# Pairing a minibinder with a β-strand of a macroglobulin domain

An exposed β-strand poses a double chemical problem. Its backbone amides and carbonyls must trade water for well-aligned hydrogen-bonding partners, while the side chains on either face need a complementary surface. The target here, a macroglobulin domain-containing protein from Chloroflexota, presented such a strand to a 63-residue minibinder. All structures and effects on binding were computational judgments of a modelled interface, not measurements.

Target sequence: MDIFFTNPNDIPLPPNEVKIRALRAEPYPDKKRIRIYLEVTPFQKRPFGELVISDEDGIQVAIANIIEPMSNRIEVVLHIRKENPVGKYTLKATISFADEMEEGQRNAEKIVRPEFYTVDTMETSFEIVE

Starting binder: DKYELLFRYFDKKSGILIEIKKAGPDVYEVSIDNGKIQQVFVVNKKLAKILIEAIIKLIKELQ

Co-folded model of the target and the binder:
């Protein structure tokens, strides 16, 4: 048995207290790939995350949906498929939780989707240069 | 950079690229890409296992 919380910043928080600690986007030299780092506060319940990259015109060009991660530190690489990728971009992260719901019942013919609520958002910008 | 490619399919007619990668011990990425936008689902091992088991079951049924 290892891993105990000895630092106040490592104490898992309830959904309504979870916050985004860091959001960074770093373009690769190939001008196609973007390395994204997302860090949230430790959590008692695993969240849902959304990462959206939009170009200068507000057009979404890449999306990641992060489903109940085990780690509070997440890396994702997204690809920009624009013909000319040079320019400024906005990365928006959204952290949300599902309303309390039970596991699917024995009769699974009816699909009931949970309601989600957002607890934090963060934006950052980056640029792909020549 | 420490990605292990598990599955890749490119549909020539539609231009859709589907990839599944292992990005870590409990991190899997399912990517669908139409040449204009990439959408990625980052899932844990539990959900990835469910997807894999469903695919295997379908393959057996089709044979």
């Amino acid at each position: 048995m290892d891993i105990f919380f000895t630092n106040p910043n490592d104490i898992p928080l309830p959904p309504n207290e979870v916050k985004i600690r860091a959001l960074r986007a770093e373009p690769y030299p190939d001008k196609k790939r973007i390395r994204i780092y997302l860090e949230v506060t430790p959590f008692q319940k695993r969240p849902f995350g959304e990462l959206v990259i939009s170009d200068e015109d507000g057009i979404q060009v890449a999306i990641a949906n992060i489903i109940e991660p085990m780690s509070n530190r997440i890396e994702v690489v997204l690809h920009i498929r624009k013909e000319n990728p040079v320019g400024k971009y906005t990365l928006k992260a959204t952290i949300s939780f599902a309303d309390e719901m039970e596991e699917g019942q024995r009769n699974a013919e009816k699909i009931v989707r949970p309601e989600f609520y957002t607890v934090d958002t963060m934006e950052t910008s980056f640029e792909i240069v020549e | 950079d420490k990605y292990e490619l598990l599955f890749r399919y490119f549909d020539k007619k539609s231009g859709i690229l589907i990839e599944i990668k292992k990005a870590g011990p409990d991190v899997y990425e399912v990517s669908i890409d139409n040449g204009k936008i990439q959408q990625v689902f980052v899932v844990n091992k539990k959900l990835a296992k469910i997807l894999i088991e469903a695919i295997i079951k379908l393959i057996k049924e089709l044979q």

Initially, Q38, V40 and V42 in the binder's fourth strand made backbone hydrogen bonds with target I63, N65 and I67, and binder D33 formed a salt bridge with target R81. Each trial mutated the best binder so far, called the parent, and was compared with it.

## 1. K36->R

Binder K36, in a loop, only grazed target V61 and R81. Arginine here was predicted to diminish binding. R36 remained just as peripheral, while binder Q39 lost its contact with target I63, which may have contributed.

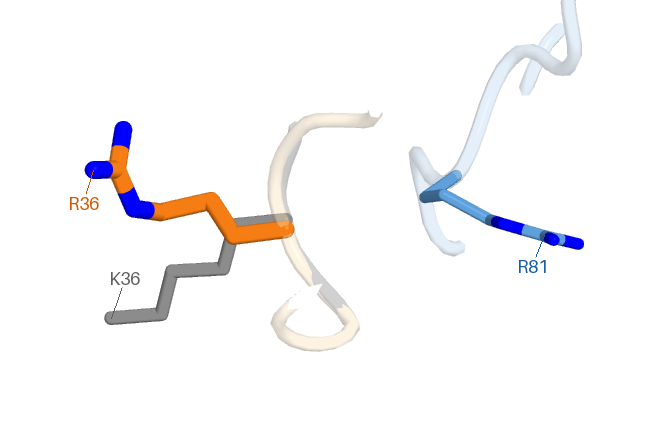
K36->R beside target R81, with the old side chain gray, the new one orange and the target blue. Throughout, dashed lines are the polar contacts of just the one model drawn; the text counts only contacts that most of the models share.

## 2. D1->M

The binder's N-terminal D1 hydrogen-bonded to target Y28. The methionine variant was a poorer predicted binder. It could not be placed reliably on the target, so the structural cause remained uncertain.

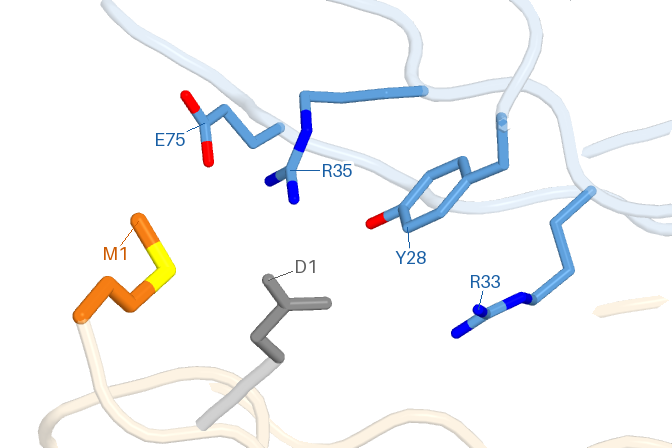
D1->M, superimposed on the parent's pose, with target Y28, R33, R35 and E75.

## 3. I37->L/V40->T/V43->I

Binder loop residue I37 lay against target Q60, V61 and I63. In the fourth strand, V40 contacted target A64 and L78, and V43 met target I67. Together, the mutations were predicted to diminish binding. No dependable pose emerged. A threonine hydroxyl may have been unwelcome among nonpolar neighbors, but its effect was not isolated.

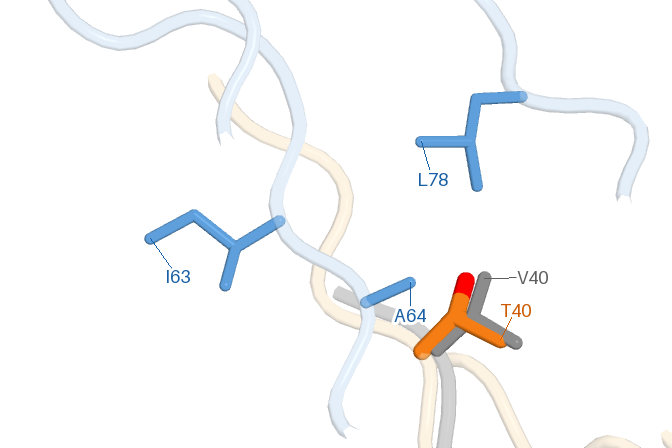
V40->T with target I63, A64 and L78.

## 4. L17->F/E29->Y/V43->I

Binder L17, in the second strand, skimmed target R81; E29, in the third, brushed target E75 and V76; and V43 rested on target I67. The combination gave a poorer predicted binder. Its placement was again uncertain. V43->I was shared with trial 3, although neither trial singled it out.

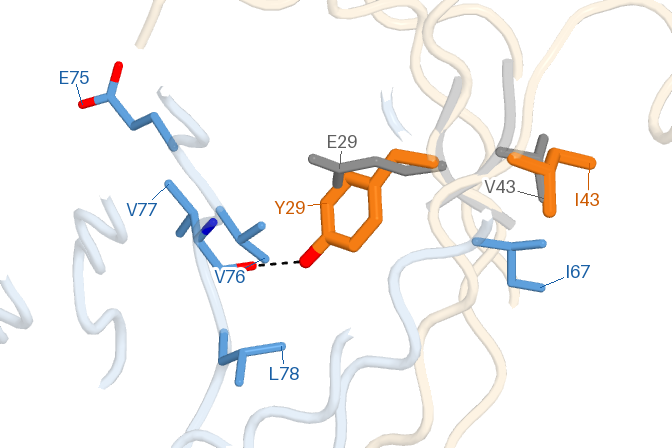
E29->Y and V43->I with target I67, E75, V76, V77 and L78.

## 5. L47->I

L47 reached from the binder's helix to target I67. Its isomer, isoleucine, was predicted to diminish binding. I47 scarcely reached that residue, and binder Q39 lost contact with target I63. New polar contacts to target E68 and R106 did not compensate, suggesting that leucine's shape mattered for covering I67.

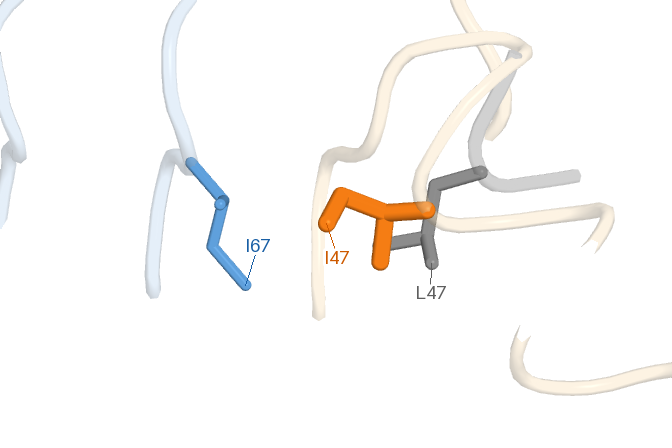
L47->I beside target I67.

## 6. Q38->V/V42->Q

In the pairing strand, binder Q38 lay against target H79 and hydrogen-bonded to its backbone and side chain, while V42 contacted target I66. Predicted binding was essentially unchanged, and the starting design remained the parent. V38 gave up H79 for contact with target R81, and Q42 added a hydrogen bond to the backbone of target E75. Strand pairing survived, and the gains and losses around it may have balanced.

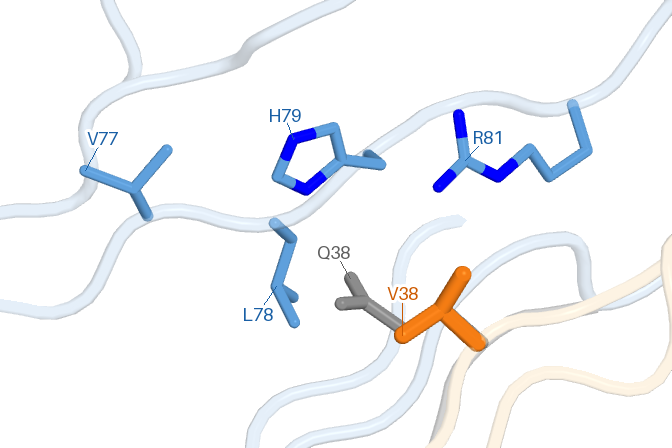
Q38->V with target V77, L78, H79 and R81.

## 7. Q39->R

Binder Q39, also in the pairing strand, rested against target I63. Arginine was predicted to boost binding and was carried forward. R39 kept that contact and added a hydrogen bond to target N65. Its long aliphatic stem and polar tip plausibly suited a hydrophobic residue and an amide lying side by side.

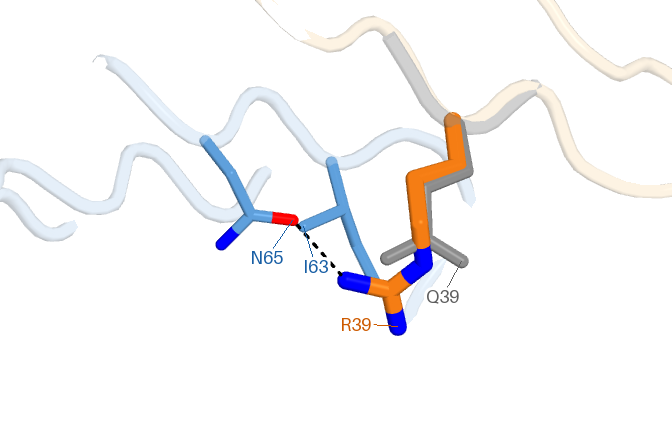
Q39->R with target I63 and N65.

## 8. D26->G

Binder loop residue D26 made only glancing contact with target M70. Glycine left predicted binding about the same and was not kept. G26 had no persistent target contact, suggesting that the aspartate had contributed little.

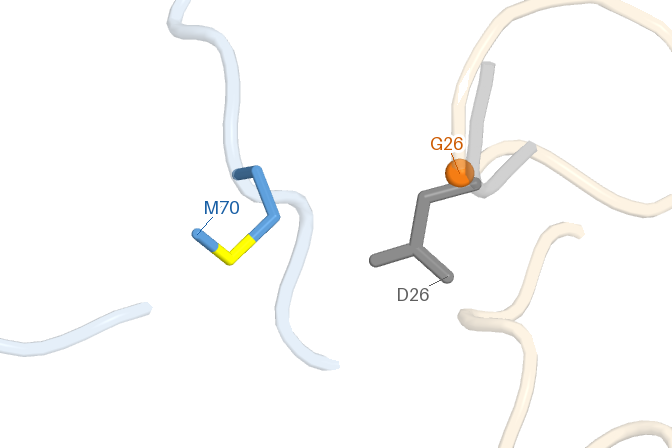
D26->G near target M70.

## 9. K36->D/I37->R/L47->M

Binder K36 skirted target V61 and R81, I37 covered target Q60, V61 and I63, and L47 met target I67. The triple mutant was a far poorer predicted binder. D36 stayed peripheral. R37 retained target V61 and hydrogen-bonded to the Q60 backbone but lost I63, while M47 no longer engaged the target. Reduced hydrophobic coverage was a likely cause, despite contacts gained elsewhere, though the mutations could not be separated.

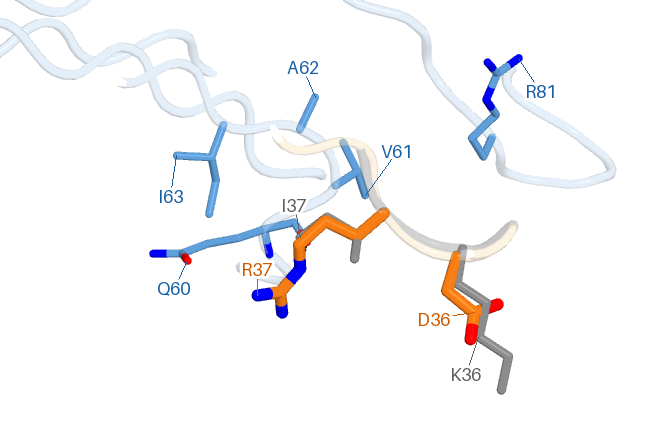
I37->R and K36->D with target Q60, V61, A62, I63 and R81.

## 10. L17->T

In this parent, L17 of the binder's second strand had no lasting contact with the target. Threonine made no appreciable difference to predicted binding, so leucine stayed. T17 likewise lay outside the interface, which probably explained the tolerance.

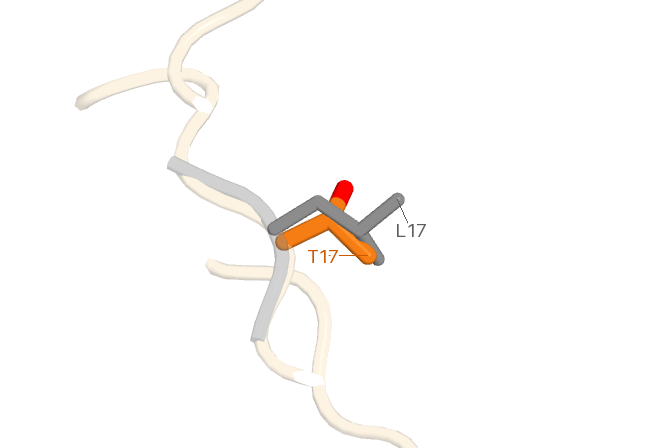
L17->T, with no target residue near enough to show.

## 11. D1->P/F7->D/E29->D

Binder D1 now only grazed target Y28, first-strand F7 had no regular partner on the target, and E29 brushed target E75, V76 and V77. Predicted binding held level, and the parent was retained. P1 and D7 made no stable target contacts, and D29 merely skimmed target V76. Binder D33 and I37 lost some packing without evident cost.

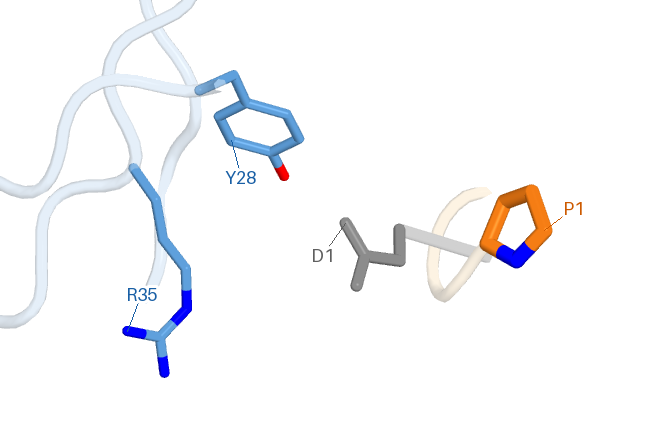
D1->P with target Y28 and R35.

## 12. K2->N

K2, in the binder's N-terminal loop, did not consistently touch the target. Asparagine was predicted to be neutral and was not adopted. N2 was equally detached, so the charge here appeared dispensable.

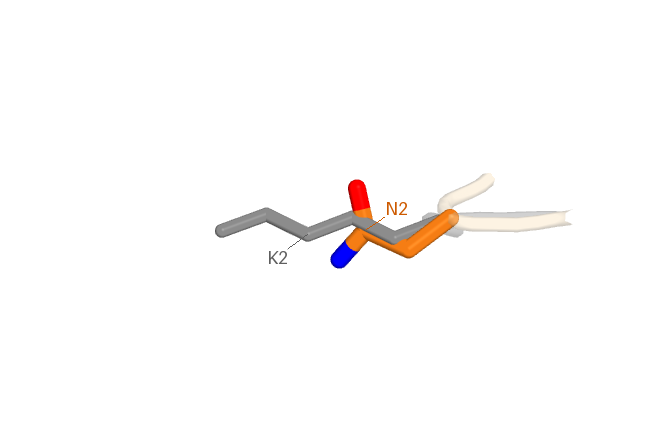
K2->N, with no target residue close enough to draw.

## 13. Y3->F/R39->Q

Binder loop residue Y3 lightly touched target V76 and V77, while R39 engaged target I63 and N65. The variant was a comparable predicted binder and did not replace the parent. F3 made no steady contact, but Q39 both contacted I63 and hydrogen-bonded to N65. Glutamine could apparently fill arginine's role in this setting, which cautioned against attributing the gain in trial 7 to positive charge.

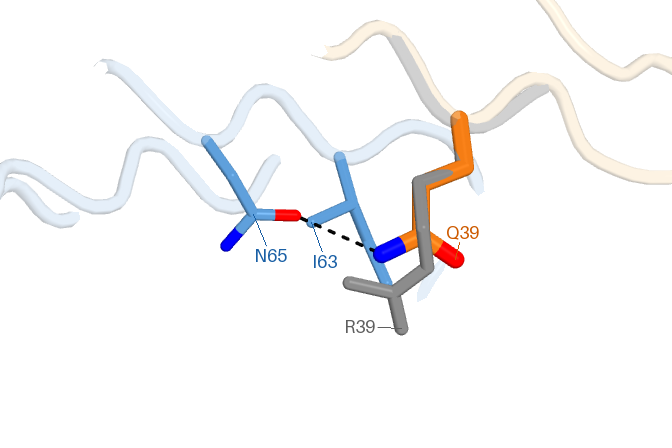
R39->Q with target I63 and N65.

## 14. D1->P/I37->L/R39->H

Binder D1 lay at the fringe of target Y28, I37 covered target Q60, V61 and I63, and R39 spanned target I63 and N65. These mutations were predicted to diminish binding sharply. P1 was disengaged, yet L37 contacted target V61, A62 and I63, and H39 preserved arginine's interactions. The contacts did not explain so large a loss.

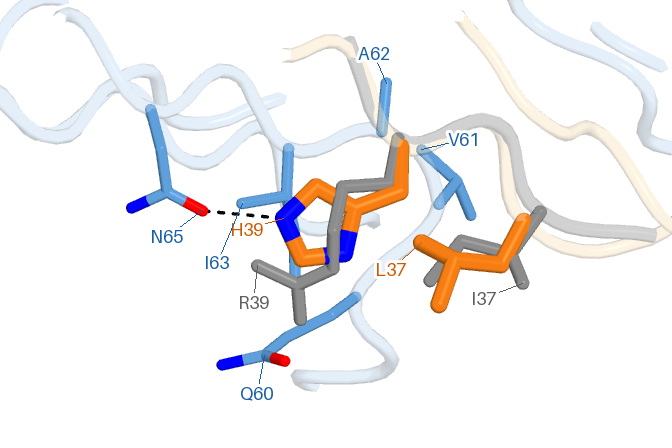
I37->L and R39->H with target Q60, V61, A62, I63 and N65.

## 15. D1->P/I37->F/E53->K

Binder D1 grazed target Y28, I37 lay over target Q60, V61 and I63, and helical E53 had no stable target contact. This combination was a better predicted binder and became the parent.

F37 added target A62 to isoleucine's contacts, P1 settled against target E75 and V77, and binder Q38 gained a backbone hydrogen bond with target V61. K53 stayed off the interface. The broad aromatic ring may have covered the strand more fully than leucine or arginine, but the gain belonged to all three mutations jointly.

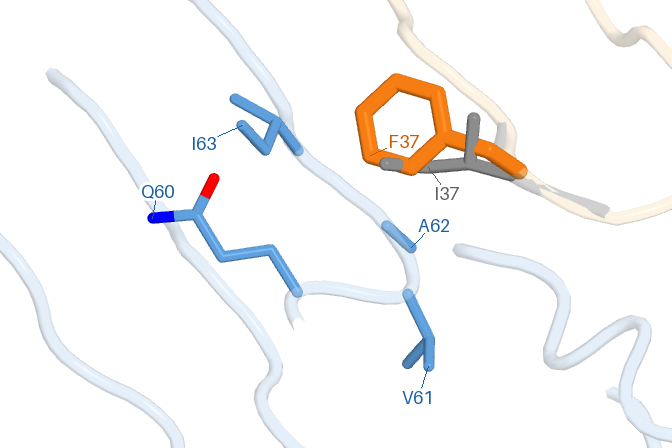
I37->F with target Q60, V61, A62 and I63.

## 16. E29->R/R39->L

Binder E29 brushed target E75, V76 and V77, while R39 lay on target I63 and hydrogen-bonded to N65. The result was a much poorer predicted binder. R29 bonded to the backbone of target V77, and L39 kept I63 but could not hydrogen-bond to N65. That loss, a bulky cation beside the target's valines, or both could have been responsible.

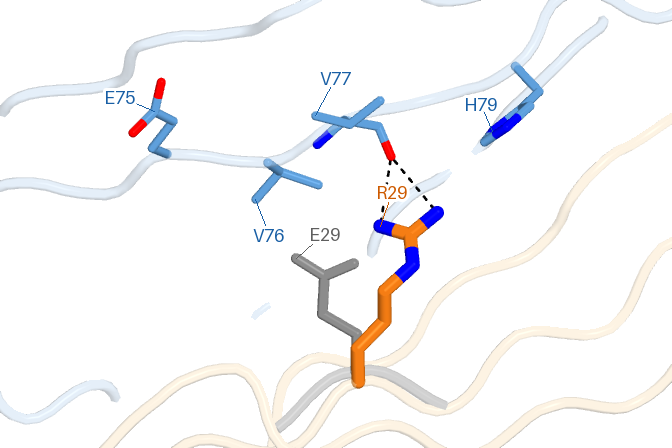
E29->R with target E75, V76, V77 and H79.

## 17. P25->K/I52->F

Neither P25, in a binder loop, nor I52, in the helix, made sustained contact with the target. The pair of mutations was predicted to boost binding, and both were kept. The new residues also lay outside the interface, while binder D33 lost packing against target R81 and binder Q38 lost its backbone bond to target V61. An effect on the binder's own fold was conceivable, but the contacts offered no explanation.

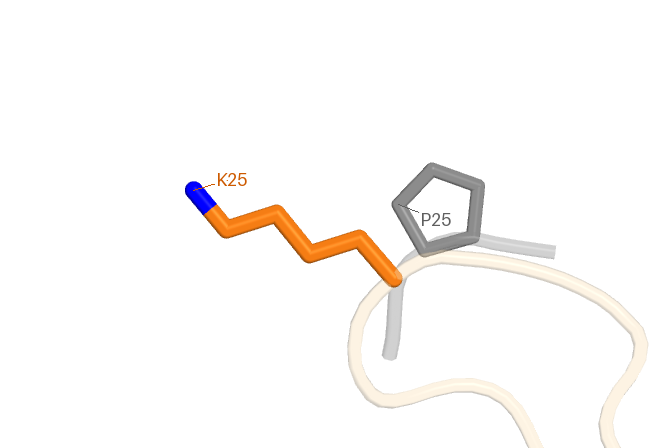
P25->K, with no target residue within drawing distance.

## 18. E29->W

Binder E29, in the third strand, scarcely reached target E75 and V76. Tryptophan gave a better predicted binder and was retained. W29 lay against target V76 and V77, suggesting that its large ring covered a nonpolar patch poorly served by charged side chains. Binder Y3 lost its hold on target V77, while P1 packed against target R35 and V77, and D33 again packed against target R81. Tyrosine had accompanied a loss in trial 4, but alongside other mutations, so whether smaller rings would serve remained open.

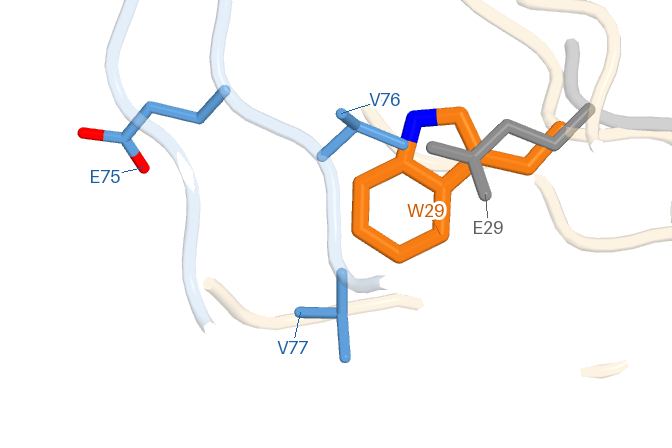
E29->W with target E75, V76 and V77.

## The resulting design and the preferences of the site

The best design came from trial 18 and was a far better predicted binder than the start, with a confidently modelled interface. It carried D1->P/P25->K/E29->W/I37->F/Q39->R/I52->F/E53->K.

Final binder: PKYELLFRYFDKKSGILIEIKKAGKDVYWVSIDNGKFQRVFVVNKKLAKILFKAIIKLIKELQ

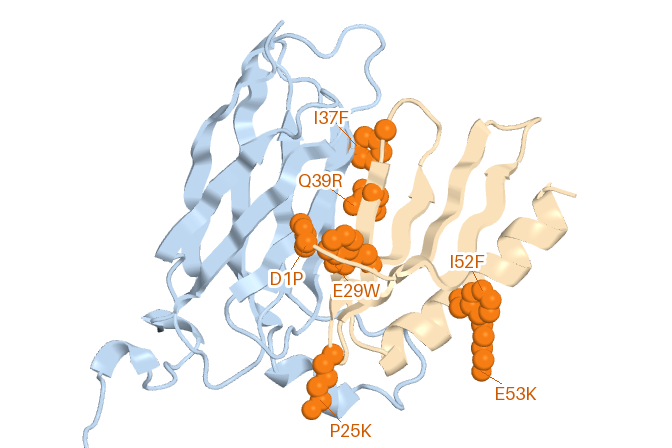
The final complex, with the target pale blue, the binder pale orange and side chains that differ from the start as orange spheres.

The predictions favored a binder whose Q38, V40 and V42 paired with the target backbone from V61 to I67. Around that pairing, binder V40 and V42 supplied compact nonpolar groups for target L78, I66 and V76, and binder V43 and L47 covered target I67. Polar contacts joined binder Q38 to target H79 and binder D33 to target R81, although the former proved replaceable in one combination.

The clearest preferences, each isolated by a single mutation, were for tryptophan at binder position 29, over target V76 and V77; leucine rather than isoleucine at 47; and arginine at 39, where a flexible, hydrogen-bonding side chain could reach both target I63 and N65. Phenylalanine at 37 and proline at 1 had support only in combination, as did the mutations outside the interface.

The predictions disfavored methionine at binder position 1 and arginine at 36. They also disfavored combinations that placed arginine or leucine at 37, leucine or histidine at 39, threonine at 40, isoleucine at 43 or methionine at 47. Additional salt bridges did not ensure improvement. Overall, the models favored an intact strand pairing flanked by closely fitting nonpolar and aromatic side chains.